Student: Which surface does this nanobody cover on its target, the dihydrolipoamide acyltransferase (E2) component of a Novosphingobium pyruvate/2-oxoglutarate dehydrogenase complex?

The target is: MAVEILLPQTTPTAQRDRVTRWFAHDGDTVREGEPLFALESGNNTIAAPASGVLKINASSDASYEVGTVLGYID

The starting nanobody is: QVQLQESGGGLVQAGSSLRLACAATGSTSKIFEMGWYRQAPGKQRGMVAIILTLGITDYADSVKGRFTISRDNAKNTVYLQMNSLKPEDTATYYCHAMSWLLYGKRASVETYWGQGTQVTVSS

Here is the predicted structure of the unmutated complex.
Amino acid sequence: MAVEILLPQTTPTAQRDRVTRWFAHDGDTVREGEPLFALESGNNTIAAPASGVLKINASSDASYEVGTVLGYID
Amino acid sequence: QVQLQESGGGLVQAGSSLRLACAATGSTSKIFEMGWYRQAPGKQRGMVAIILTLGITDYADSVKGRFTISRDNAKNTVYLQMNSLKPEDTATYYCHAMSWLLYGKRASVETYWGQGTQVTVSS
Repeated sequence: MAVEILLPQTTPTAQRDRVTRWFAHDGDTVREGEPLFALESGNNTIAAPASGVLKINASSDASYEVGTVLGYID
Repeated sequence: QVQLQESGGGLVQAGSSLRLACAATGSTSKIFEMGWYRQAPGKQRGMVAIILTLGITDYADSVKGRFTISRDNAKNTVYLQMNSLKPEDTATYYCHAMSWLLYGKRASVETYWGQGTQVTVSS
């Protein structure tokens, strides 16, 4: 069962955010709770919501609207 | 819902230490990160220190070596030990938590903030 990863709202007023880096590569196996990606706003580190194989849709050098599907874990 | 309650702020002289605490209550089982942010007058709120559920920590450069974040999982409480305080550390300190919200096949992040506790460091 694939879990879609949405770009979160990390501050009350954020409408967009930039993924500054991914801590894993497309196709990697990740485990729930491991660091998964970082956001520019607030310098937040976001953990993986599930274990599985990561598919990355969003590059690490672009901004996206809150709610954009950044990737999924299958 | 998660509720965050900060404590431990105050007015101290430069060079002093303080320990902040933040207790999380409510639906805490999906919290993957807790931490401390601060906001000085006229500035944007910025990260001070964070700790992930697995124990990995990160700090703002300006506090490395002086501040230490820790977590008591049994109490759902995070602490910020602030040593060698400087006037530049004066700010409102906010506890911050992030949790996963699983909604069907989608994972989104819920963010929570405390009300803030004032730390004032006089020279």

Tutor: It covers the target's strand around Glu4 and Leu6, the stretch from Gly42 to Pro49, and the loop from Gly33 to Pro35. Numbering is sequential along each chain, not by an antibody scheme. Every structure and outcome here is computed, not measured.

Student: The binder's Phe32, in CDR1, rests on the target's Ile46 and Ala47. What does the swap F32M do?

Tutor: It is predicted to weaken binding, and no reliable pose emerges. Flexible methionine may be a poor substitute for a flat ring.

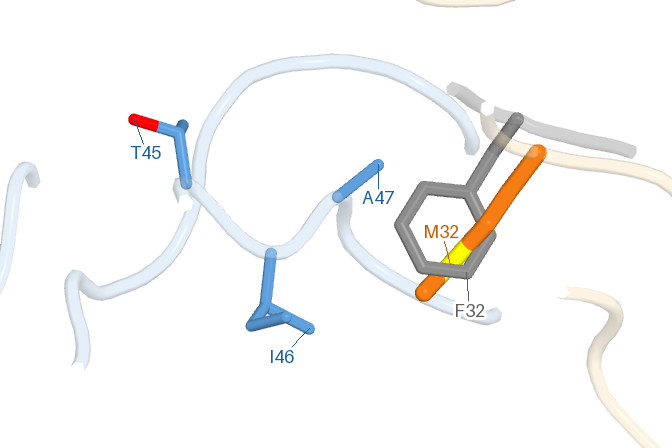
F32M beside target Ile46 and Ala47, with the old side chain gray, the new one orange and target residues blue. Throughout, dashed lines are the polar contacts of just the one model drawn; the text follows the consensus of the predictions, so the two can differ.

Student: Leu102 in CDR3 has no consistent contact. What about L102F?

Tutor: This variant comes out ahead in the prediction and becomes the reference, the design to beat. The ring reaches the target's Pro49, probably adding nonpolar packing.

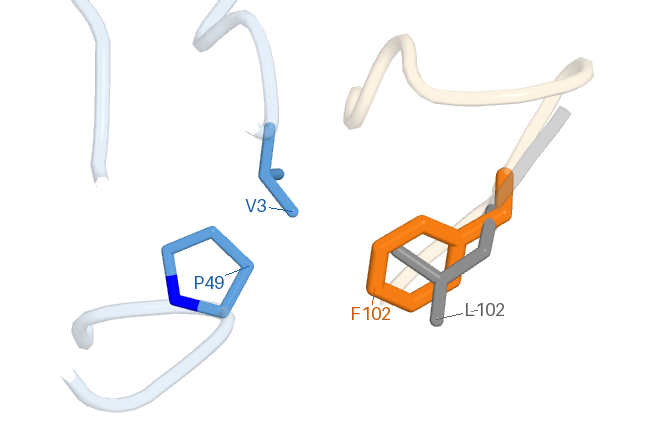
L102F with target Val3 and Pro49.

Student: And V109T, where the CDR3 valine touches the target's Pro8 and Ile46?

Tutor: Predicted affinity is lower, so valine stays. Threonine keeps Pro8 but loses Ile46, and other contacts shift. Its hydroxyl likely suits this nonpolar spot less than a methyl.

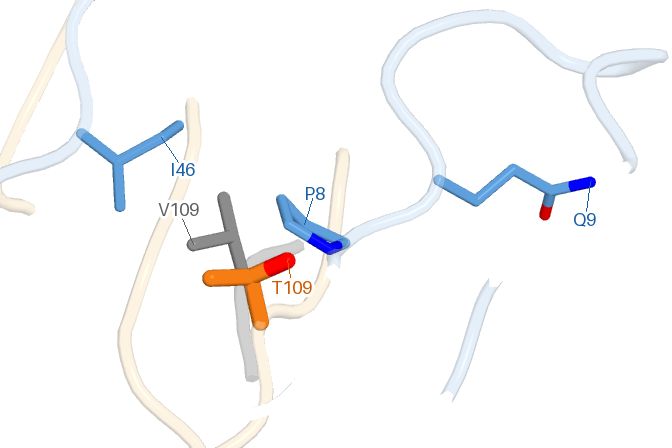
V109T with target Pro8 and Ile46.

Student: Ala107 in CDR3 makes backbone hydrogen bonds with the target's Glu4 and Leu6 and touches Pro49. How does A107D fare?

Tutor: It falls far behind in the prediction, with no dependable pose. A larger, charged group may be hard to accommodate where the backbones pair.

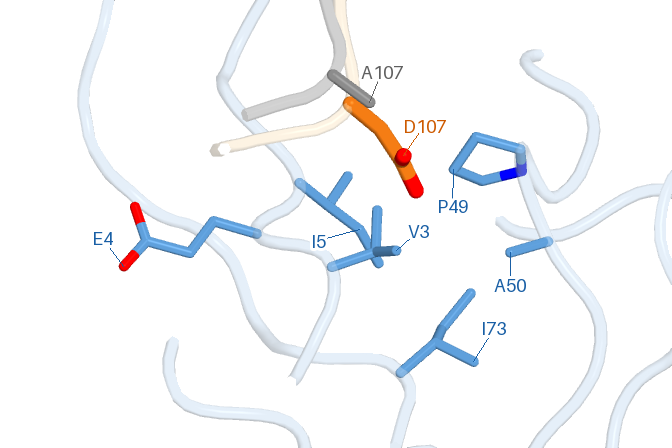
A107D, overlaid on the earlier pose, with target Val3, Glu4, Ile5 and Pro49.

Student: Next door, Ser108 lies against the target's Leu6. What about S108T?

Tutor: That is predicted to boost binding and is kept. The Leu6 contact remains, while binder Lys105 loses target Met1. Contacts don't explain the gain, but threonine's preference for extended backbones may help.

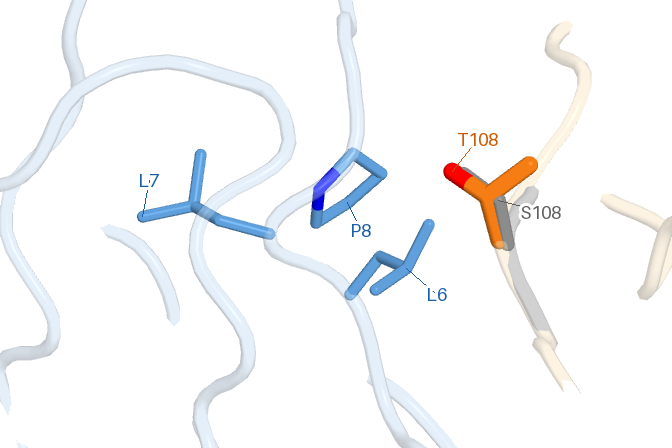
S108T with target Leu6, Leu7 and Pro8.

Student: In CDR2, Ile56 sits on the target's Pro35. Does I56S matter?

Tutor: Predicted affinity is about the same, and the reference stands. Serine only grazes Pro35, while binder Met47 and Lys105 pick up contacts. The isoleucine's packing seems dispensable.

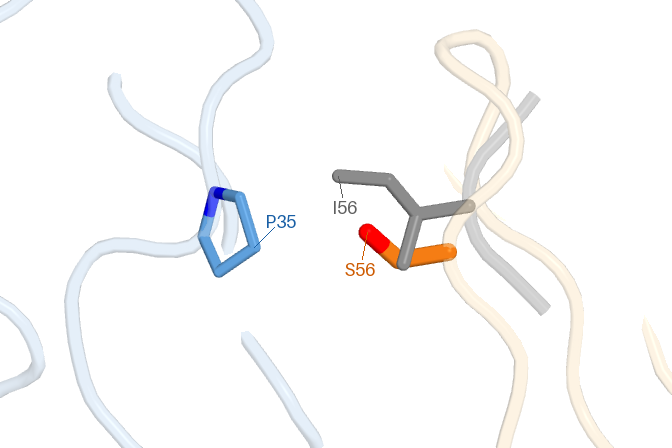
I56S with target Pro35.

Student: What if Phe102, on the target's Pro49, undergoes F102P?

Tutor: The swap is predicted to diminish binding greatly, leaving no trustworthy pose. Proline removes the aromatic ring and may distort CDR3.

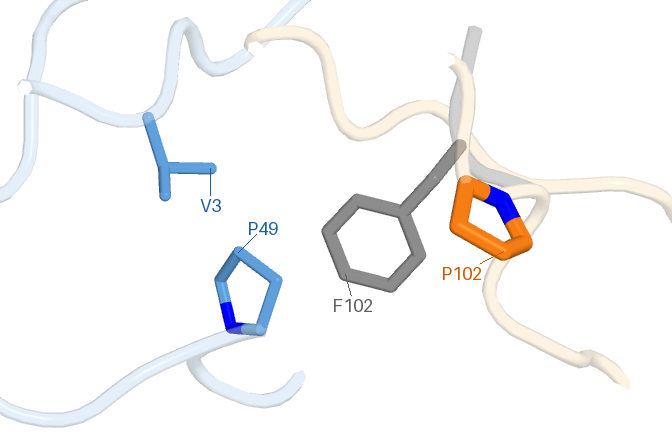
F102P with target Val3 and Pro49.

Student: Trp100 in CDR3 covers the target's Ile46 through Pro49 and hydrogen bonds to the Ala47 backbone. And W100F?

Tutor: Predicted affinity is higher, making this the reference. Phenylalanine keeps Ala47, Ala48 and Pro49 but gives up Ile46 and the hydrogen bond, and binder Lys105 regains Met1. Perhaps the smaller ring fits more comfortably.

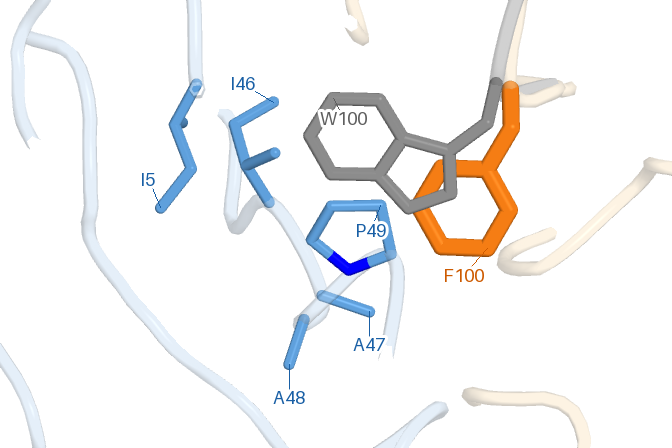
W100F with target Ile46, Ala47, Ala48 and Pro49.

Student: Back to Phe32, on the target's Ile46 and Ala47: what does F32V do?

Tutor: It is predicted to weaken binding sharply. Valine makes no lasting contact, and the binder's framework Tyr37 loses its hydrogen bond to the target's Gly42 backbone. Together with methionine, this suggests that nonpolar character alone cannot replace the ring.

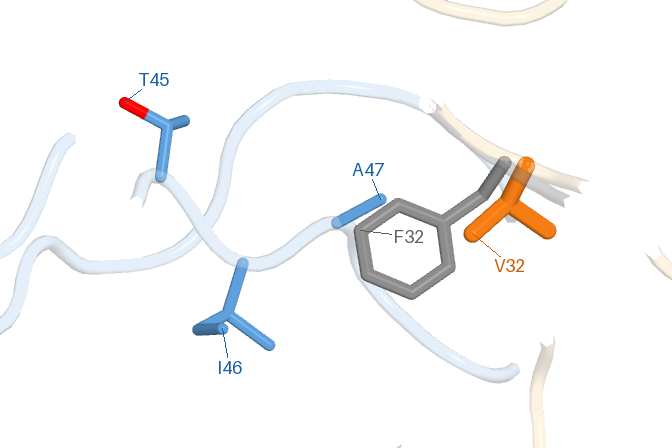
F32V with target Thr45, Ile46 and Ala47.

Student: Thr108 now just brushes the target's Leu6, Leu7 and Pro8. How about T108Y?

Tutor: It comes out behind in the prediction. Tyrosine lies against Leu6, but binder Ala107 loses its backbone bond to that residue, and Val109 loses Ile46. The bulk probably disturbs the strand pairing.

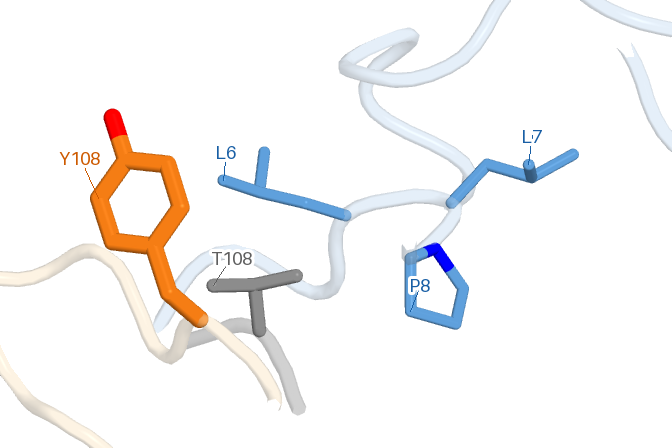
T108Y with target Leu6, Leu7 and Pro8.

Student: Thr111 in CDR3 hardly meets the target's Thr10. What happens with T111N?

Tutor: Predicted affinity is much lower, and the pose is uncertain. So light a contact doesn't explain that; threonine may support the loop's shape.

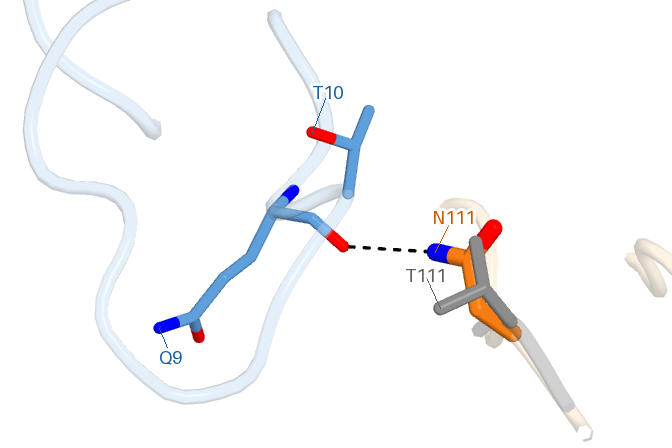
T111N with target Gln9 and Thr10.

Student: And A107F, at the alanine that pairs with the target's Glu4 and Leu6 and touches Pro49?

Tutor: The prediction puts it far behind. Yet the backbone bonds and Pro49 contact survive, the ring adds packing on Val3, Glu4 and Ile5, and binder Tyr103 reaches Leu6. These contacts don't account for the loss. As with aspartate, I suspect the site has little room.

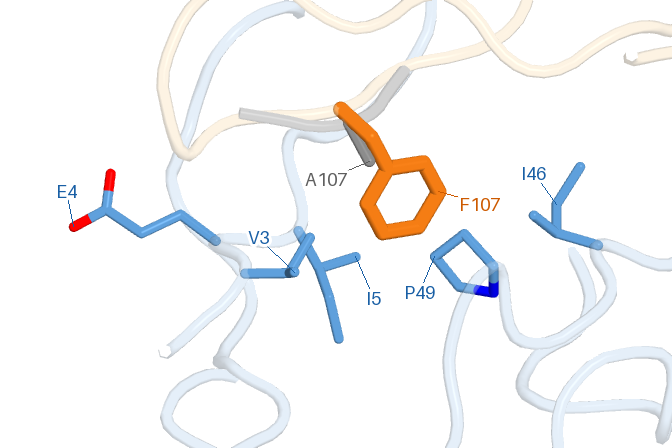
A107F with target Val3, Glu4, Ile5 and Pro49.

Student: What about T53V, L54V and K105R together? In CDR2, Thr53 has no regular contact and Leu54 touches the target's Gly33 and Glu34. Lys105 in CDR3 touches Met1 and pairs with the Glu4 backbone.

Tutor: The combination is predicted to strengthen binding, and all three carry forward. Val53 now meets Gly33, while Val54 and Arg105 keep their predecessors' contacts. The added packing may help, but no swap can be credited alone.

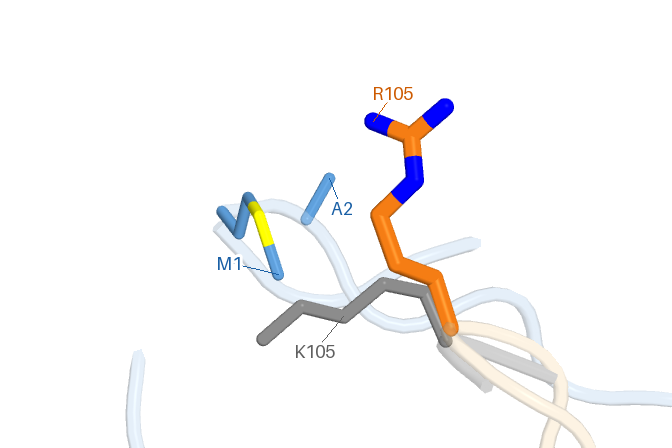
K105R with target Met1 and Ala2.

Student: Glu33 in the binder's CDR1 skims the target's Thr45. What does E33V bring?

Tutor: It comes out ahead in the prediction and joins the reference. Valine also only skims Thr45, while binder Met98 gains target Thr10. Removing a charge at the interface may help, though the contacts say little.

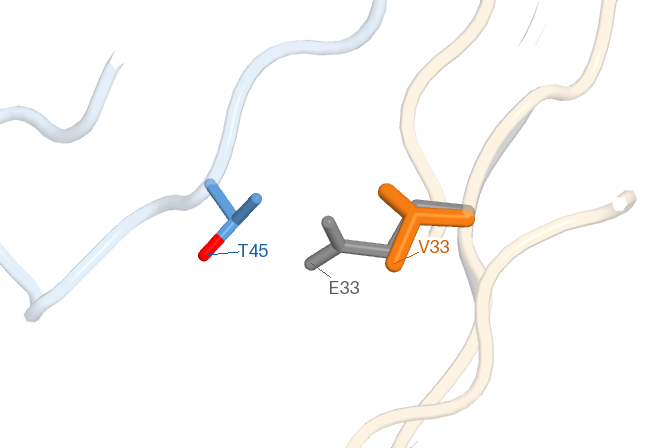
E33V with target Thr45.

Student: Now F32H, V54M and A107L together? Phe32 rests on the target's Ile46 and Ala47, Val54 on Gly33 and Glu34, and Ala107 pairs with Glu4 and Leu6 beside Pro49.

Tutor: Predicted affinity drops steeply, with no credible pose. The earlier single swaps make positions 32 and 107 suspects, but the effects cannot be separated.

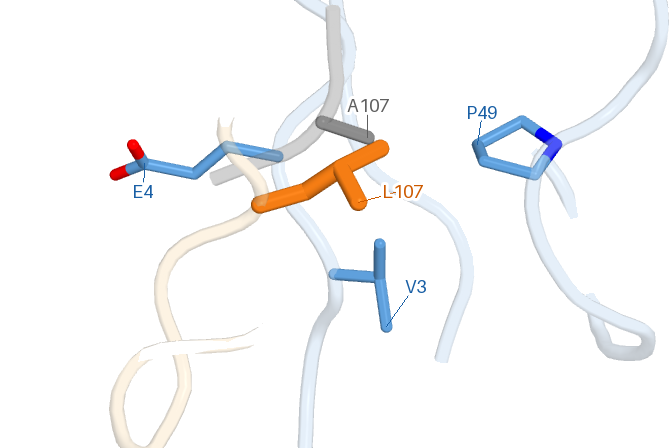
A107L with target Val3, Glu4 and Pro49.

Student: And L52P, F100L and R106Y? Leu52 in CDR2 touches the target's Pro35, and Phe100 covers Ala47 through Pro49. Arg106 in CDR3 lies against Glu4 and Leu6, forming a salt bridge with Glu4.

Tutor: Together they are predicted to diminish binding severely, and placement is unreliable. A backbone constrained by proline, the lost ring or the lost charge pair could each contribute.

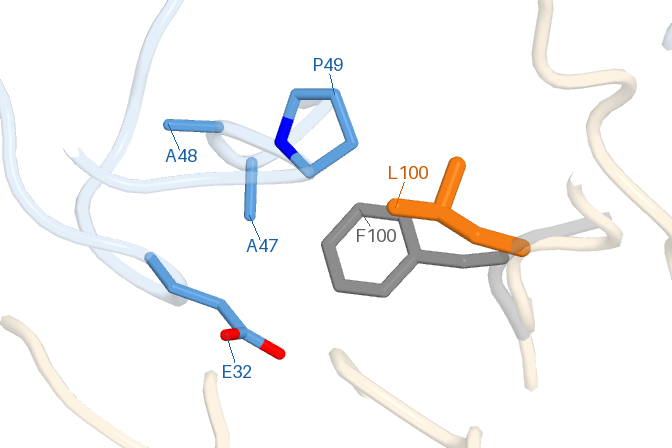
F100L, overlaid on the earlier pose, with target Ala47, Ala48 and Pro49.

Student: Met98 in CDR3 touches the target's Thr10, Asn44 and Ile46. What about M98E?

Tutor: This variant lands far behind in the prediction, without a convincing pose. Burying a carboxylate against Ile46 is probably costly.

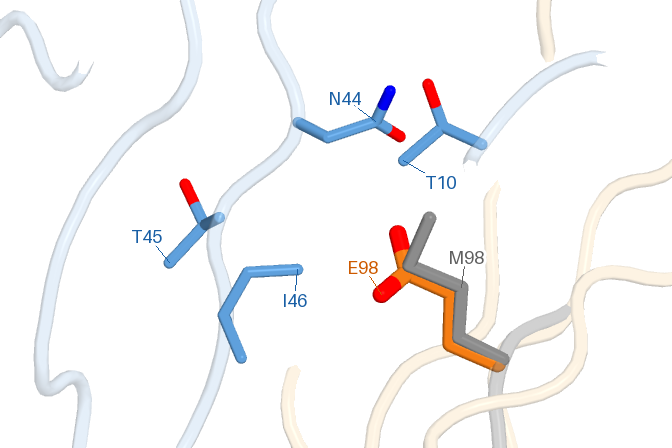
M98E, overlaid on the earlier pose, with target Thr10, Asn44 and Ile46.

Student: Which design is best overall?

Tutor: The one carrying E33V, T53V, L54V, W100F, L102F, K105R and S108T. Its predicted affinity is far higher than the starting nanobody's, and its interface is modelled with confidence.

Its sequence is: QVQLQESGGGLVQAGSSLRLACAATGSTSKIFVMGWYRQAPGKQRGMVAIILVVGITDYADSVKGRFTISRDNAKNTVYLQMNSLKPEDTATYYCHAMSFLFYGRRATVETYWGQGTQVTVSS

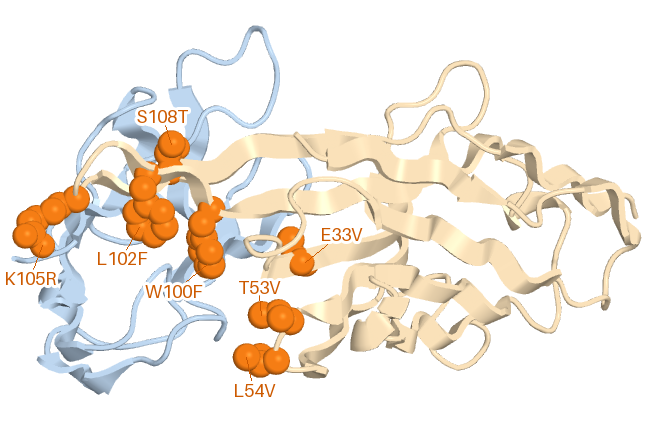
The final complex, with the target pale blue, the binder pale orange and side chains that differ from the start as orange spheres.

Student: So what does this target want from a binder?

Tutor: The predictions favor a CDR3 that pairs backbones with the target's Glu4 and Leu6, using a small alanine at binder position 107 and threonine at 108. They favor phenylalanines at binder positions 32, 100 and 102 over the target's Ile46 to Pro49, with nonpolar Met98 and Val109 against Ile46. Binder Val33 is preferred to glutamate, and Thr111 to asparagine.

The best model also retains binder Arg106's salt bridge, Tyr37's hydrogen bonds to Gly42 and Asn44, and CDR2's nonpolar cover of Gly33 to Pro35, although none is tested alone except Ile56, which tolerates serine.

The predictions disfavor bulk at binder positions 107 and 108, acidic side chains at 98 and 107, a hydroxyl at 109, proline at 102 and loss of the phenyl ring at 32.